How does a small protein hold a surface that is greasy in some places and polar or positively charged in others? A side chain that suits one spot may be wasted a few residues away. That is the problem posed by this site on the 65 kDa regulatory subunit A, alpha isoform, of serine/threonine-protein phosphatase 2A, the scaffold on which the enzyme's other subunits assemble. Every structure and every outcome here is computed by a prediction model; no assay has measured any of them.

Target sequence: MEAHFVPLVKQLTSSDWLTSYTSSCGFFSVFYPRVSSTVKAEFRQHFRNLSSDYTPRVRRAPASILGEFAKVLELEYVKSEIIPMFSNLASDEQDSVRLLAVEACVNIAELLPQEELEPLVMPTLSQAAEDKCCVRYVVADKFTELRKAVGPEITKTDLVPAFFLEPLEGL

Starting binder sequence: PPFYAEFLDDDASDEERRRFLEKLRNIRKQLRDFLEYLKENAGEYDAEAVNATENFLRDVEEDIAALQ

A model of the two together, with the target as the first chain:
Amino acid sequence: MEAHFVPLVKQLTSSDWLTSYTSSCGFFSVFYPRVSSTVKAEFRQHFRNLSSDYTPRVRRAPASILGEFAKVLELEYVKSEIIPMFSNLASDEQDSVRLLAVEACVNIAELLPQEELEPLVMPTLSQAAEDKCCVRYVVADKFTELRKAVGPEITKTDLVPAFFLEPLEGL
Amino acid sequence: PPFYAEFLDDDASDEERRRFLEKLRNIRKQLRDFLEYLKENAGEYDAEAVNATENFLRDVEEDIAALQ
Repeated sequence: MEAHFVPLVKQLTSSDWLTSYTSSCGFFSVFYPRVSSTVKAEFRQHFRNLSSDYTPRVRRAPASILGEFAKVLELEYVKSEIIPMFSNLASDEQDSVRLLAVEACVNIAELLPQEELEPLVMPTLSQAAEDKCCVRYVVADKFTELRKAVGPEITKTDLVPAFFLEPLEGL
Repeated sequence: PPFYAEFLDDDASDEERRRFLEKLRNIRKQLRDFLEYLKENAGEYDAEAVNATENFLRDVEEDIAALQ
């Protein structure tokens, strides 16, 4: 396997345009659990590089697969790498990138312990809920799933306020 | 629009187009070789691994066809 796979990975990870196909990101997510820790680190670095590329179409590929990639990563890397990627992609300048990234919100919320959801995830969701584009409708459509994932306390303190204006907000 | 359009403008030179196409053909060859390996080792790799490789190969082949 290594003789066929490692050269392919090295070529793909050295070129941002070839590896920004959505199917390329899907390919990496499928093979991530089946590779050595060294190759795993290369995959994670590649996803980070694509997610910060200057070209929106390149950033859309990791955004579209973010939730699936999060499910195969070790929890320490979900926290240290996926959460920052999610925050950045969900705050992207391009509507199409933000729309794709927020689709991952339920998957990410389901992977983290309750104690870590409020500091790590809820700020990004609050920002997405106030998005000027159709992004806020995607988050609103996921409200029931998000409520189940974060539980009643965070729903009351964070989710409900994020979708509705506070009565004490200035007029 | 084809994926290559983000990286290869309509006014790209013939040389730029040729280099881009050569890179795609090289990736196609590596994906075909890897897919053959996976199918020969089907006891170790499931349908998910084969399907992911075929999906990627299909996208590369479509761009090659559009550029030729």

The target offers apolar side chains such as Leu8, Leu12, Trp17, Phe27 and Phe31, serines at 14, 23 and 24, and arginines at 34 and 57. The binder is a bundle of three helices. Each trial alters the incumbent, the best design so far by predicted binding, and a variant that beats it takes its place. Try answering each question before reading on.

## Trial 1: positions 4, 10, 20 and 56

Determine whether the variant with tyrosine 4 to leucine, aspartate 10 to glutamate, phenylalanine 20 to leucine and phenylalanine 56 to leucine retains, exceeds or falls short of the incumbent's binding.

Prediction: it exceeds it and becomes the new incumbent. In helix 1, residue 4 gains contact with the target's Trp17, while residue 20, in helix 2, loses its own. In helix 3, Leu56 keeps the target's Leu12, Ser23, Ser24 and Phe27 but gives up Tyr21. Loop residue 10 has no steady contact before or after. Compact, apolar leucine may suit this greasy ground, but four mutations arrive together and none can claim the credit.

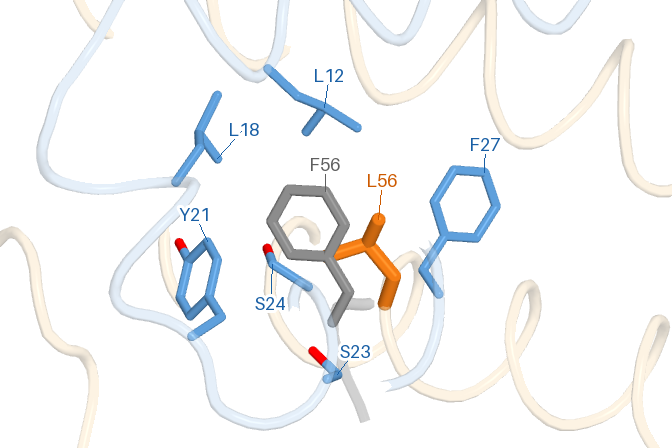
Phenylalanine 56 to leucine, old side chain gray and new one orange, near the target's Leu12, Leu18, Tyr21, Ser23, Ser24 and Phe27 in blue. Only one of the repeated predictions is pictured each time, with dashes for its possible hydrogen bonds; a bond that most other predictions lack is treated as absent in the text.

## Trial 2: positions 30 and 45

Could glutamine 30 to leucine, together with tyrosine 45 to phenylalanine, cost the binder some of its grip on the target?

Prediction: no, the grip is expected to tighten, and this variant becomes the incumbent. In helix 2, Gln30 hydrogen-bonds to the backbone of the target's Leu8 and lies against that residue. Leu30 gives up the bond but touches Pro7, Leu8 and Gln11. Phe45, in a loop, keeps the target's Met1 and adds Arg34, although binder Glu48 loses its salt bridge with that arginine. Wider apolar contact at position 30 plausibly outweighs the lost bond, though the two mutations are not separated.

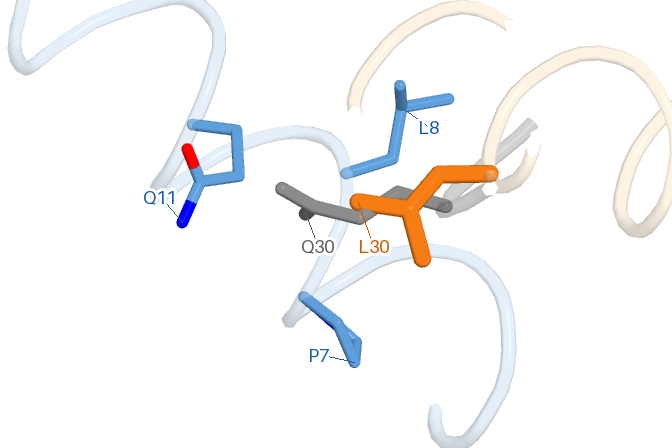
Glutamine 30 to leucine, beside the target's Pro7, Leu8 and Gln11.

## Trial 3: positions 34 and 49

Does the variant with phenylalanine 34 to tryptophan and alanine 49 to isoleucine weaken or strengthen the association of the binder with the target?

Prediction: it weakens it by a large margin, so the incumbent stays. Phe34, in helix 2, touches the target's Met1, His4, Phe5, Leu8, Phe27 and Phe31; Trp34 keeps all but Phe27. In helix 3, Ile49 holds on to Phe31 and adds Arg34. Nearby, the binder's Leu38 loses Phe31 and Phe45 loses Arg34. Both new side chains are larger, and may crowd a surface that is already well filled.

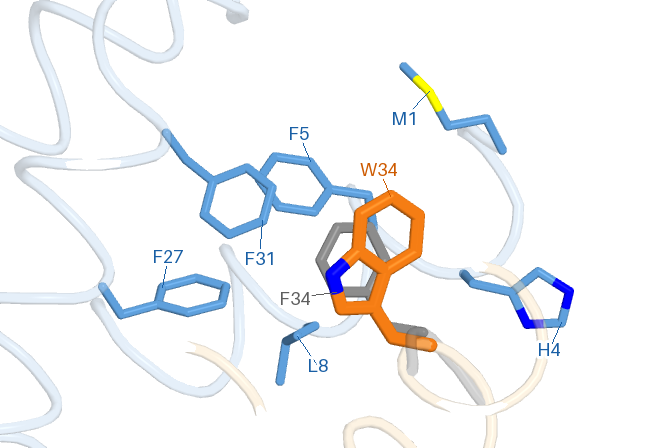
Phenylalanine 34 to tryptophan, with the target's Met1, His4, Phe5, Leu8, Phe27 and Phe31.

## Trial 4: positions 52 and 56

If alanine 52 to phenylalanine and leucine 56 to tyrosine went into the binder, would the complex with the target be more or less stable?

Prediction: much less stable, and the incumbent stays. Both residues are in helix 3. Phe52 keeps the target's Val30 and adds Gly26, but Tyr56 holds only Leu12 and Ser23, losing Tyr21, Ser24 and Phe27. Tyrosine is bulkier than leucine and carries a polar hydroxyl, either of which may fit poorly here. The share owed to Phe52 is unknown.

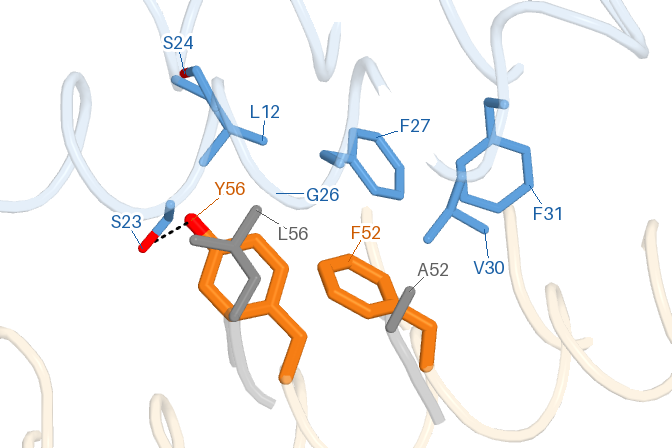
Leucine 56 to tyrosine and alanine 52 to phenylalanine, near the target's Leu12, Ser23, Ser24, Gly26, Phe27, Val30 and Phe31.

## Trial 5: positions 4 and 5

Determine whether the variant with leucine 4 to phenylalanine and alanine 5 to leucine retains, exceeds or falls short of the incumbent's binding.

Prediction: it falls short, and the incumbent stays. Both positions are in helix 1. Phe4 still meets the target's Trp17 but no longer Leu18, and residue 5 has no steady contact in either form. The binder's Phe45 also loses the target's Arg34. These losses are modest and explain the result only in part; the larger ring may simply fit less well than leucine.

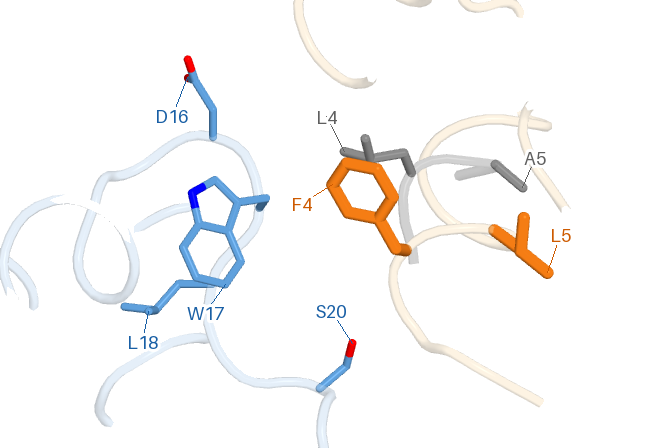
Leucine 4 to phenylalanine and alanine 5 to leucine, near the target's Asp16, Trp17, Leu18 and Ser20.

## Trial 6: positions 48 and 56

Could glutamate 48 to aspartate and leucine 56 to glutamate cost the binder some of its grip on the target?

Prediction: yes, the grip loosens greatly, and the incumbent stays. In helix 3, Glu56 forms hydrogen bonds to the target's Ser24, but leaves Leu12, Tyr21, Ser23 and Phe27. The shorter Asp48 has only a fleeting contact with Val30. Elsewhere, the binder's Lys23 gains a salt bridge with the target's Asp16, which evidently does not compensate. A likely reason is that a charged side chain at position 56 is costly to bury among apolar neighbors.

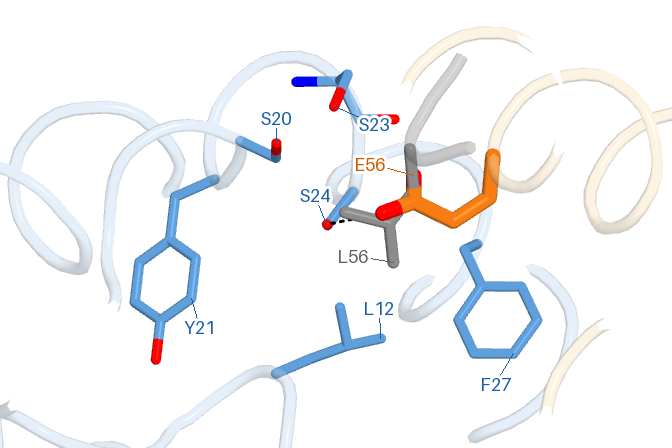
Leucine 56 to glutamate, near the target's Leu12, Ser20, Tyr21, Ser23, Ser24 and Phe27.

## Trial 7: positions 48 and 52

Does the variant with glutamate 48 to lysine and alanine 52 to glycine weaken or strengthen the association of the binder with the target?

Prediction: it weakens it greatly, and the incumbent stays. Both helix 3 residues touch the target's Val30 beforehand. Lys48 scarcely reaches it, and Gly52 leaves it for a marginal contact with Phe27. The binder's Asp46 also loses its salt bridge with the target's Arg34. Lysine puts a positive charge where glutamate had a negative one, perhaps an unwelcome swap near that arginine.

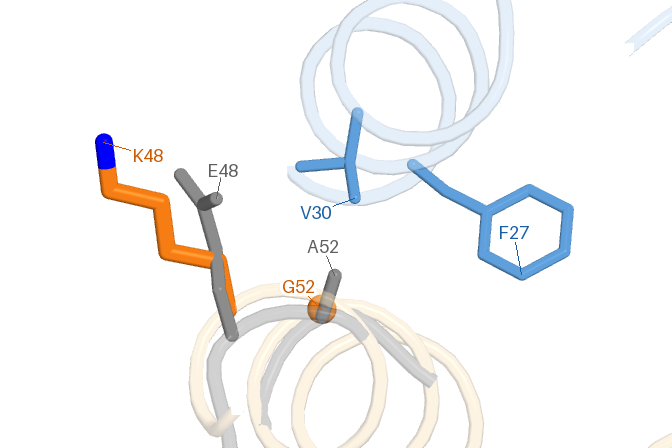
Alanine 52 to glycine and glutamate 48 to lysine, near the target's Phe27 and Val30.

## Trial 8: positions 23 and 46

If lysine 23 to alanine and aspartate 46 to serine went into the binder, would the complex with the target be more or less stable?

Prediction: much less stable, and the incumbent stays. Lys23, in helix 2, lies against the target's Leu18; Ala23 reaches nothing steadily. In the loop, Asp46 makes a salt bridge with the target's Arg34, and Ser46 makes no steady contact. Binder residues Phe3 and Glu6 also lose Ser20 and Arg57. Serine has no charge to offer an arginine, which may account for part of the drop.

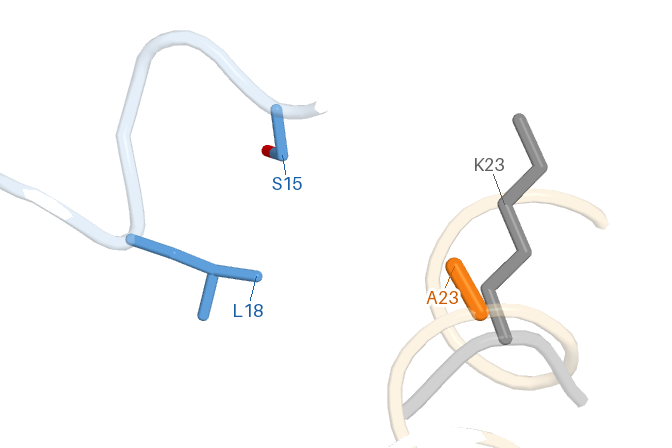
Lysine 23 to alanine, near the target's Ser15 and Leu18.

## Trial 9: positions 48 and 59

Determine whether the variant with glutamate 48 to asparagine and aspartate 59 to tyrosine retains, exceeds or falls short of the incumbent's binding.

Prediction: it falls far short, and the incumbent stays. In helix 3, Asp59 touches the target's Tyr21 and hydrogen-bonds to Ser23; Tyr59 only lies against Ser23. Asn48 almost loses Val30. Around them, binder Asp63 drops its hydrogen bond to Tyr21 and Glu6 leaves Arg57. Tyrosine is far larger than aspartate, and may displace its neighbors.

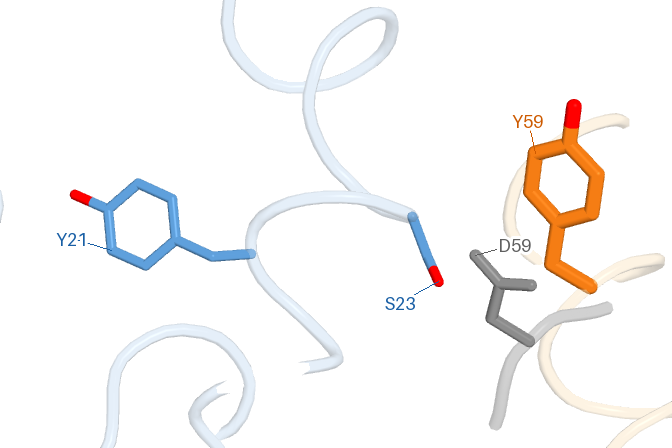
Aspartate 59 to tyrosine, beside the target's Tyr21 and Ser23.

## Trial 10: positions 37 and 45

Could tyrosine 37 to aspartate and phenylalanine 45 to serine cost the binder some of its grip on the target?

Prediction: no, the grip stays about as before; with no gain, the incumbent stays too. Tyr37, in helix 2, hydrogen-bonds to the backbone of the target's Met1 and rests on Met1 and His4. Asp37 keeps that bond and adds one to His4, but loses the packing. Ser45, in the loop, gives up Met1 and Arg34. The new polar contact may offset what is lost.

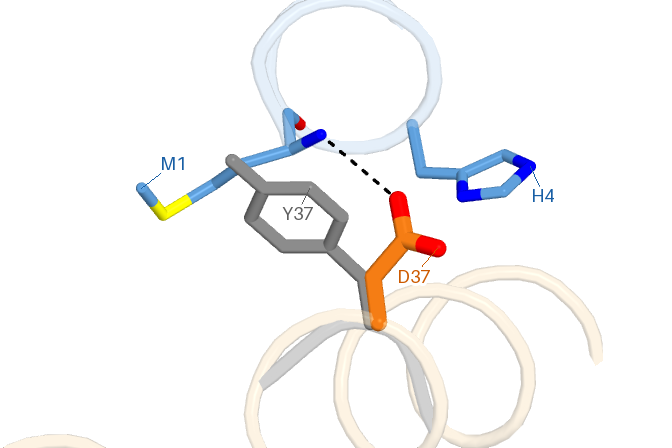
Tyrosine 37 to aspartate, beside the target's Met1 and His4.

## Trial 11: positions 7, 38, 48 and 53

Does the variant with phenylalanine 7 to leucine, leucine 38 to valine, glutamate 48 to leucine and threonine 53 to phenylalanine weaken or strengthen the association of the binder with the target?

Prediction: it weakens it greatly, and the incumbent stays. The whole binder shifts in the model. In helix 1, Leu7 trades the target's Trp17, Thr55 and Val58 for Ser20. Val38, in helix 2, loses Phe31, and Leu48, in helix 3, loses Val30. Phe53, also in helix 3, keeps Phe27 and adds Val30 and Phe31. Smaller side chains at 7 and 38 may leave gaps, but the shift blurs any single cause.

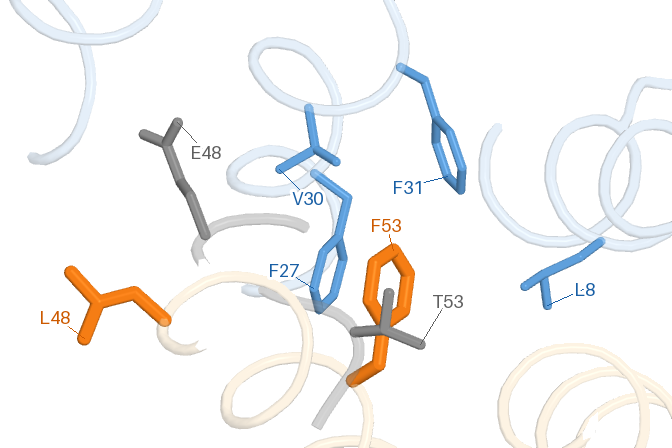
Threonine 53 to phenylalanine and glutamate 48 to leucine, near the target's Leu8, Phe27, Val30 and Phe31.

## Trial 12: positions 30 and 56

If leucine 30 to tyrosine and leucine 56 to isoleucine went into the binder, would the complex with the target be more or less stable?

Prediction: less stable, and the incumbent stays. Tyr30, in helix 2, touches the same target residues as leucine did: Pro7, Leu8 and Gln11. Ile56, in helix 3, keeps Leu12, Ser23 and Ser24 but loses Tyr21 and Phe27. Isoleucine is as greasy as leucine but shaped differently, so shape may matter at position 56 as well as polarity.

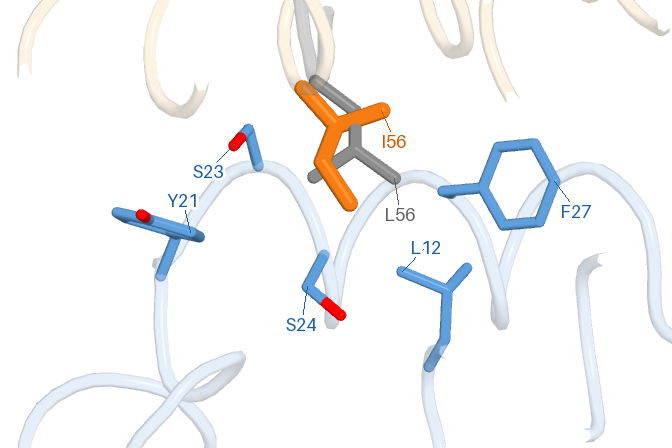
Leucine 56 to isoleucine, near the target's Leu12, Tyr21, Ser23, Ser24 and Phe27.

## Trial 13: positions 20 and 30

Determine whether the variant with leucine 20 to phenylalanine and leucine 30 to glutamine retains, exceeds or falls short of the incumbent's binding.

Prediction: it falls far short, and the incumbent stays. Both positions are in helix 2. Phe20 touches the target's Trp17, just as Leu20 does. Gln30 keeps Leu8 but loses Pro7 and Gln11. Polar glutamine probably suits this apolar patch less well than leucine, though the contacts look too similar to explain so large a drop.

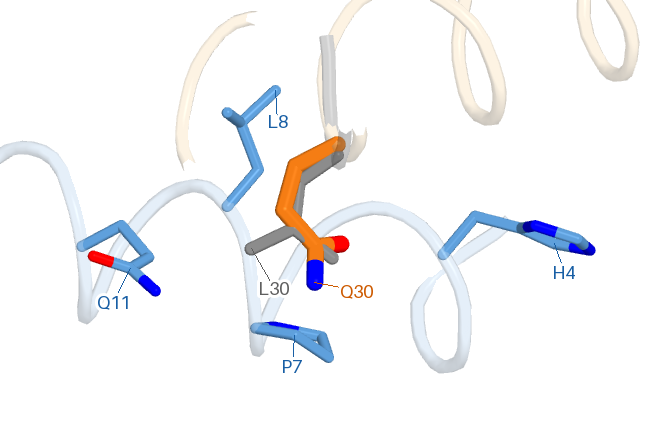
Leucine 30 to glutamine, near the target's His4, Pro7, Leu8 and Gln11.

## Trial 14: positions 38 and 52

Could leucine 38 to aspartate and alanine 52 to glycine cost the binder some of its grip on the target?

Prediction: yes, the grip loosens greatly, and the incumbent stays. Beforehand, Leu38 in helix 2 touches the target's Phe31, and Ala52 in helix 3 touches Val30. Afterwards the model settles on no trustworthy placement, so there are no new contacts to interpret. A negative charge facing Phe31 is a plausible culprit, but glycine 52 may contribute.

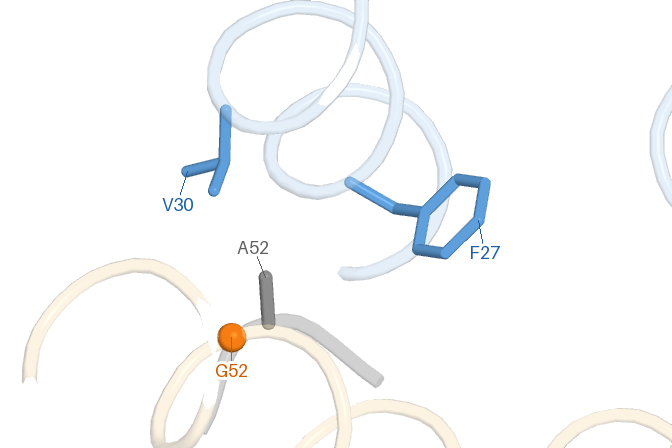
Alanine 52 to glycine, near the target's Phe27 and Val30.

## Trial 15: positions 23 and 29

Does the variant with lysine 23 to arginine and lysine 29 to arginine weaken or strengthen the association of the binder with the target?

Prediction: it strengthens it, and this variant becomes the new incumbent. Both positions are in helix 2. Arg23 keeps the target's Leu18 and gains a hydrogen bond to Ser14. Residue 29 has no steady contact as lysine or arginine. Arginine has more hydrogen-bonding capacity than lysine, which may help at position 23, though the pair is tested only together.

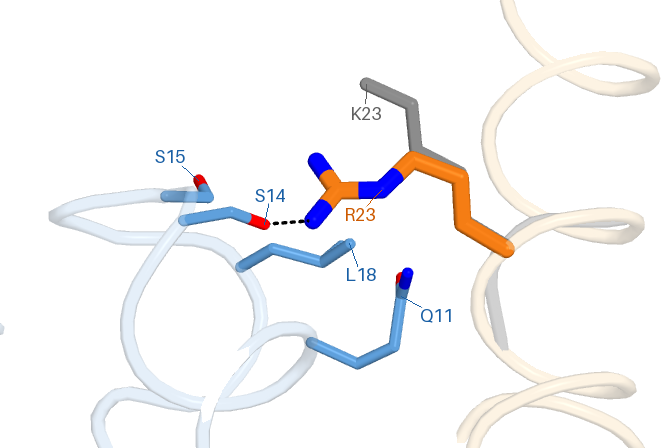
Lysine 23 to arginine, near the target's Gln11, Ser14, Ser15 and Leu18.

## Trial 16: positions 23, 37, 38 and 53

If arginine 23 to tyrosine, tyrosine 37 to tryptophan, leucine 38 to isoleucine and threonine 53 to phenylalanine went into the binder, would the complex with the target be more or less stable?

Prediction: much less stable, and the incumbent stays. The binder shifts again. In helix 2, Tyr23 swaps the target's Ser14 and Leu18 for Gln11 and Ser20, Trp37 loses the hydrogen bond to Met1's backbone, and Ile38 loses Phe31. In helix 3, Phe53 leaves Phe27 for Phe5, Val30, Phe31 and Arg34. The added bulk may force the shift, but no one mutation can be blamed.

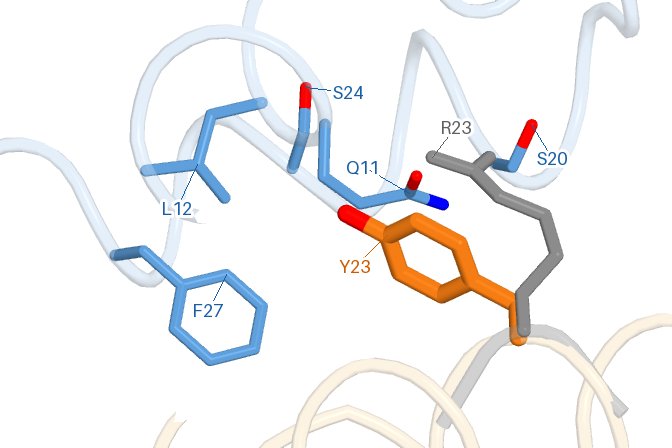
Arginine 23 to tyrosine, with the old binder laid onto the new pose, near the target's Gln11, Leu12, Ser20, Ser24 and Phe27.

## Trial 17: positions 49, 53, 56 and 59

Determine whether the variant with alanine 49 to methionine, threonine 53 to tyrosine, leucine 56 to threonine and aspartate 59 to methionine retains, exceeds or falls short of the incumbent's binding.

Prediction: it falls far short, and the incumbent stays. All four residues line helix 3, where they meet the target's Phe31 (Ala49), Phe27 (Thr53 and Leu56) and Ser23 (Leu56 and Asp59), among others. The model finds no dependable placement for the variant, so the new contacts cannot be read. Changing size and polarity at four contact points at once may be more than this helix tolerates.

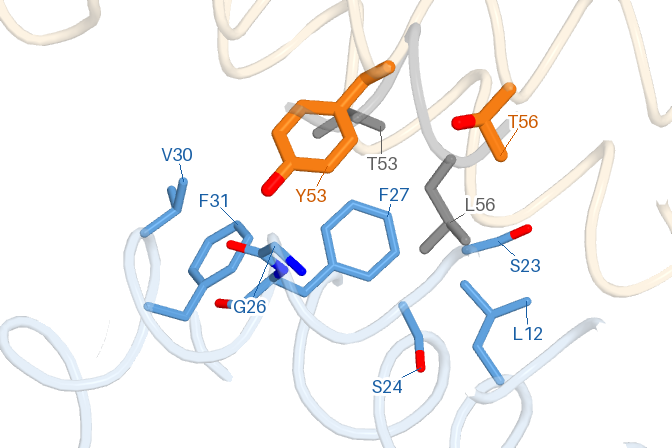
Leucine 56 to threonine and threonine 53 to tyrosine, near the target's Leu12, Ser23, Ser24, Gly26, Phe27, Val30 and Phe31.

## Trial 18: positions 4 and 6

Could leucine 4 to methionine and glutamate 6 to tyrosine cost the binder some of its grip on the target?

Prediction: yes, the grip loosens, and the incumbent stays. Both residues are in helix 1. Met4 loses the target's Trp17. Tyr6 reaches that tryptophan and still touches Arg57, but its salt bridge with the arginine is gone. The binder's Phe7 also leaves Val58. Losing a negative charge opposite Arg57 is a likely part of the cost.

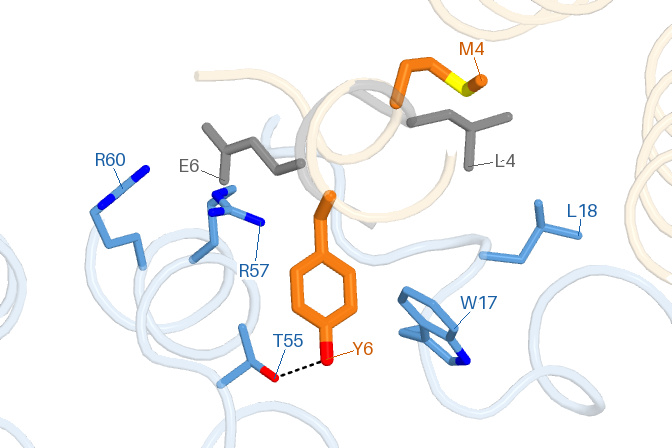
Glutamate 6 to tyrosine and leucine 4 to methionine, near the target's Trp17, Leu18, Thr55, Arg57 and Arg60.

## Trial 19: positions 3, 37, 48 and 59

Does the variant with phenylalanine 3 to histidine, tyrosine 37 to tryptophan, glutamate 48 to valine and aspartate 59 to glutamate weaken or strengthen the association of the binder with the target?

Prediction: it weakens it greatly, and the incumbent stays. In helix 1, His3 gives up the target's Ser20, Tyr21 and Arg57 for a slight brush with Thr19. Trp37, in helix 2, loses its hydrogen bond to Met1's backbone. In helix 3, Val48 keeps Val30, and Glu59 keeps Tyr21 and Ser23, with an added bond to the latter's backbone. Histidine is more polar than phenylalanine, which may explain the loss at position 3.

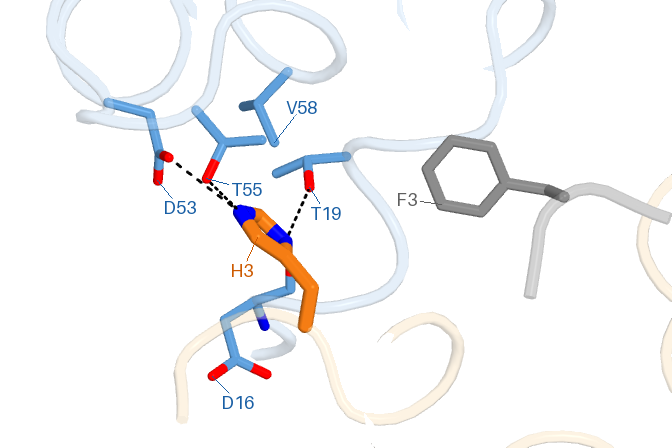
Phenylalanine 3 to histidine, with the old binder laid onto the new pose, near the target's Asp16, Thr19, Asp53, Thr55 and Val58.

## The best design

The overall best is the variant from trial 15, predicted to bind far better than the starting design. It carries the mutations of trials 1, 2 and 15.

Final binder sequence: PPFLAEFLDEDASDEERRRLLERLRNIRRLLRDFLEYLKENAGEFDAEAVNATENLLRDVEEDIAALQ

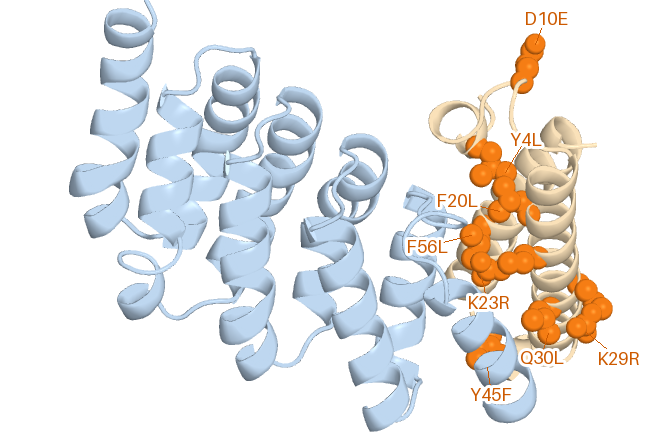
The whole final complex, target pale blue and binder pale orange, with side chains that differ from the start shown as orange spheres.

## What this target wants from a binder

The predictions favor an apolar core with charges placed at a few chosen points. Leucine is the best choice tried at position 56, facing the target's Leu12 and Phe27: tyrosine, glutamate, isoleucine and threonine all appear in weaker variants. Leucine also leads at positions 4, 20, 30 and 38, and phenylalanine at 3, 7 and 34. At 49, 52 and 53, the small alanines and threonine outlast every replacement, so added bulk there looks risky, as does glycine at 52.

Negative charge is best kept at positions 6 and 46, opposite the target's Arg57 and Arg34, and at 59, beside Ser23. Glutamate 48 is also worth keeping, though its contact is mainly with Val30 and its role is less clear. Arginine suits position 23, near Ser14 and Leu18. Positions 37 and 45 look more forgiving, since aspartate and serine there together leave predicted binding about level, but tryptophan at 37 appears only in much weaker variants.

What to avoid, then, is charge or extra polarity in the greasy contacts, and large side chains where small ones already fit. Because every trial combines mutations, each of these lessons is a lean rather than a proof, and whether any of these designs really binds remains unknown.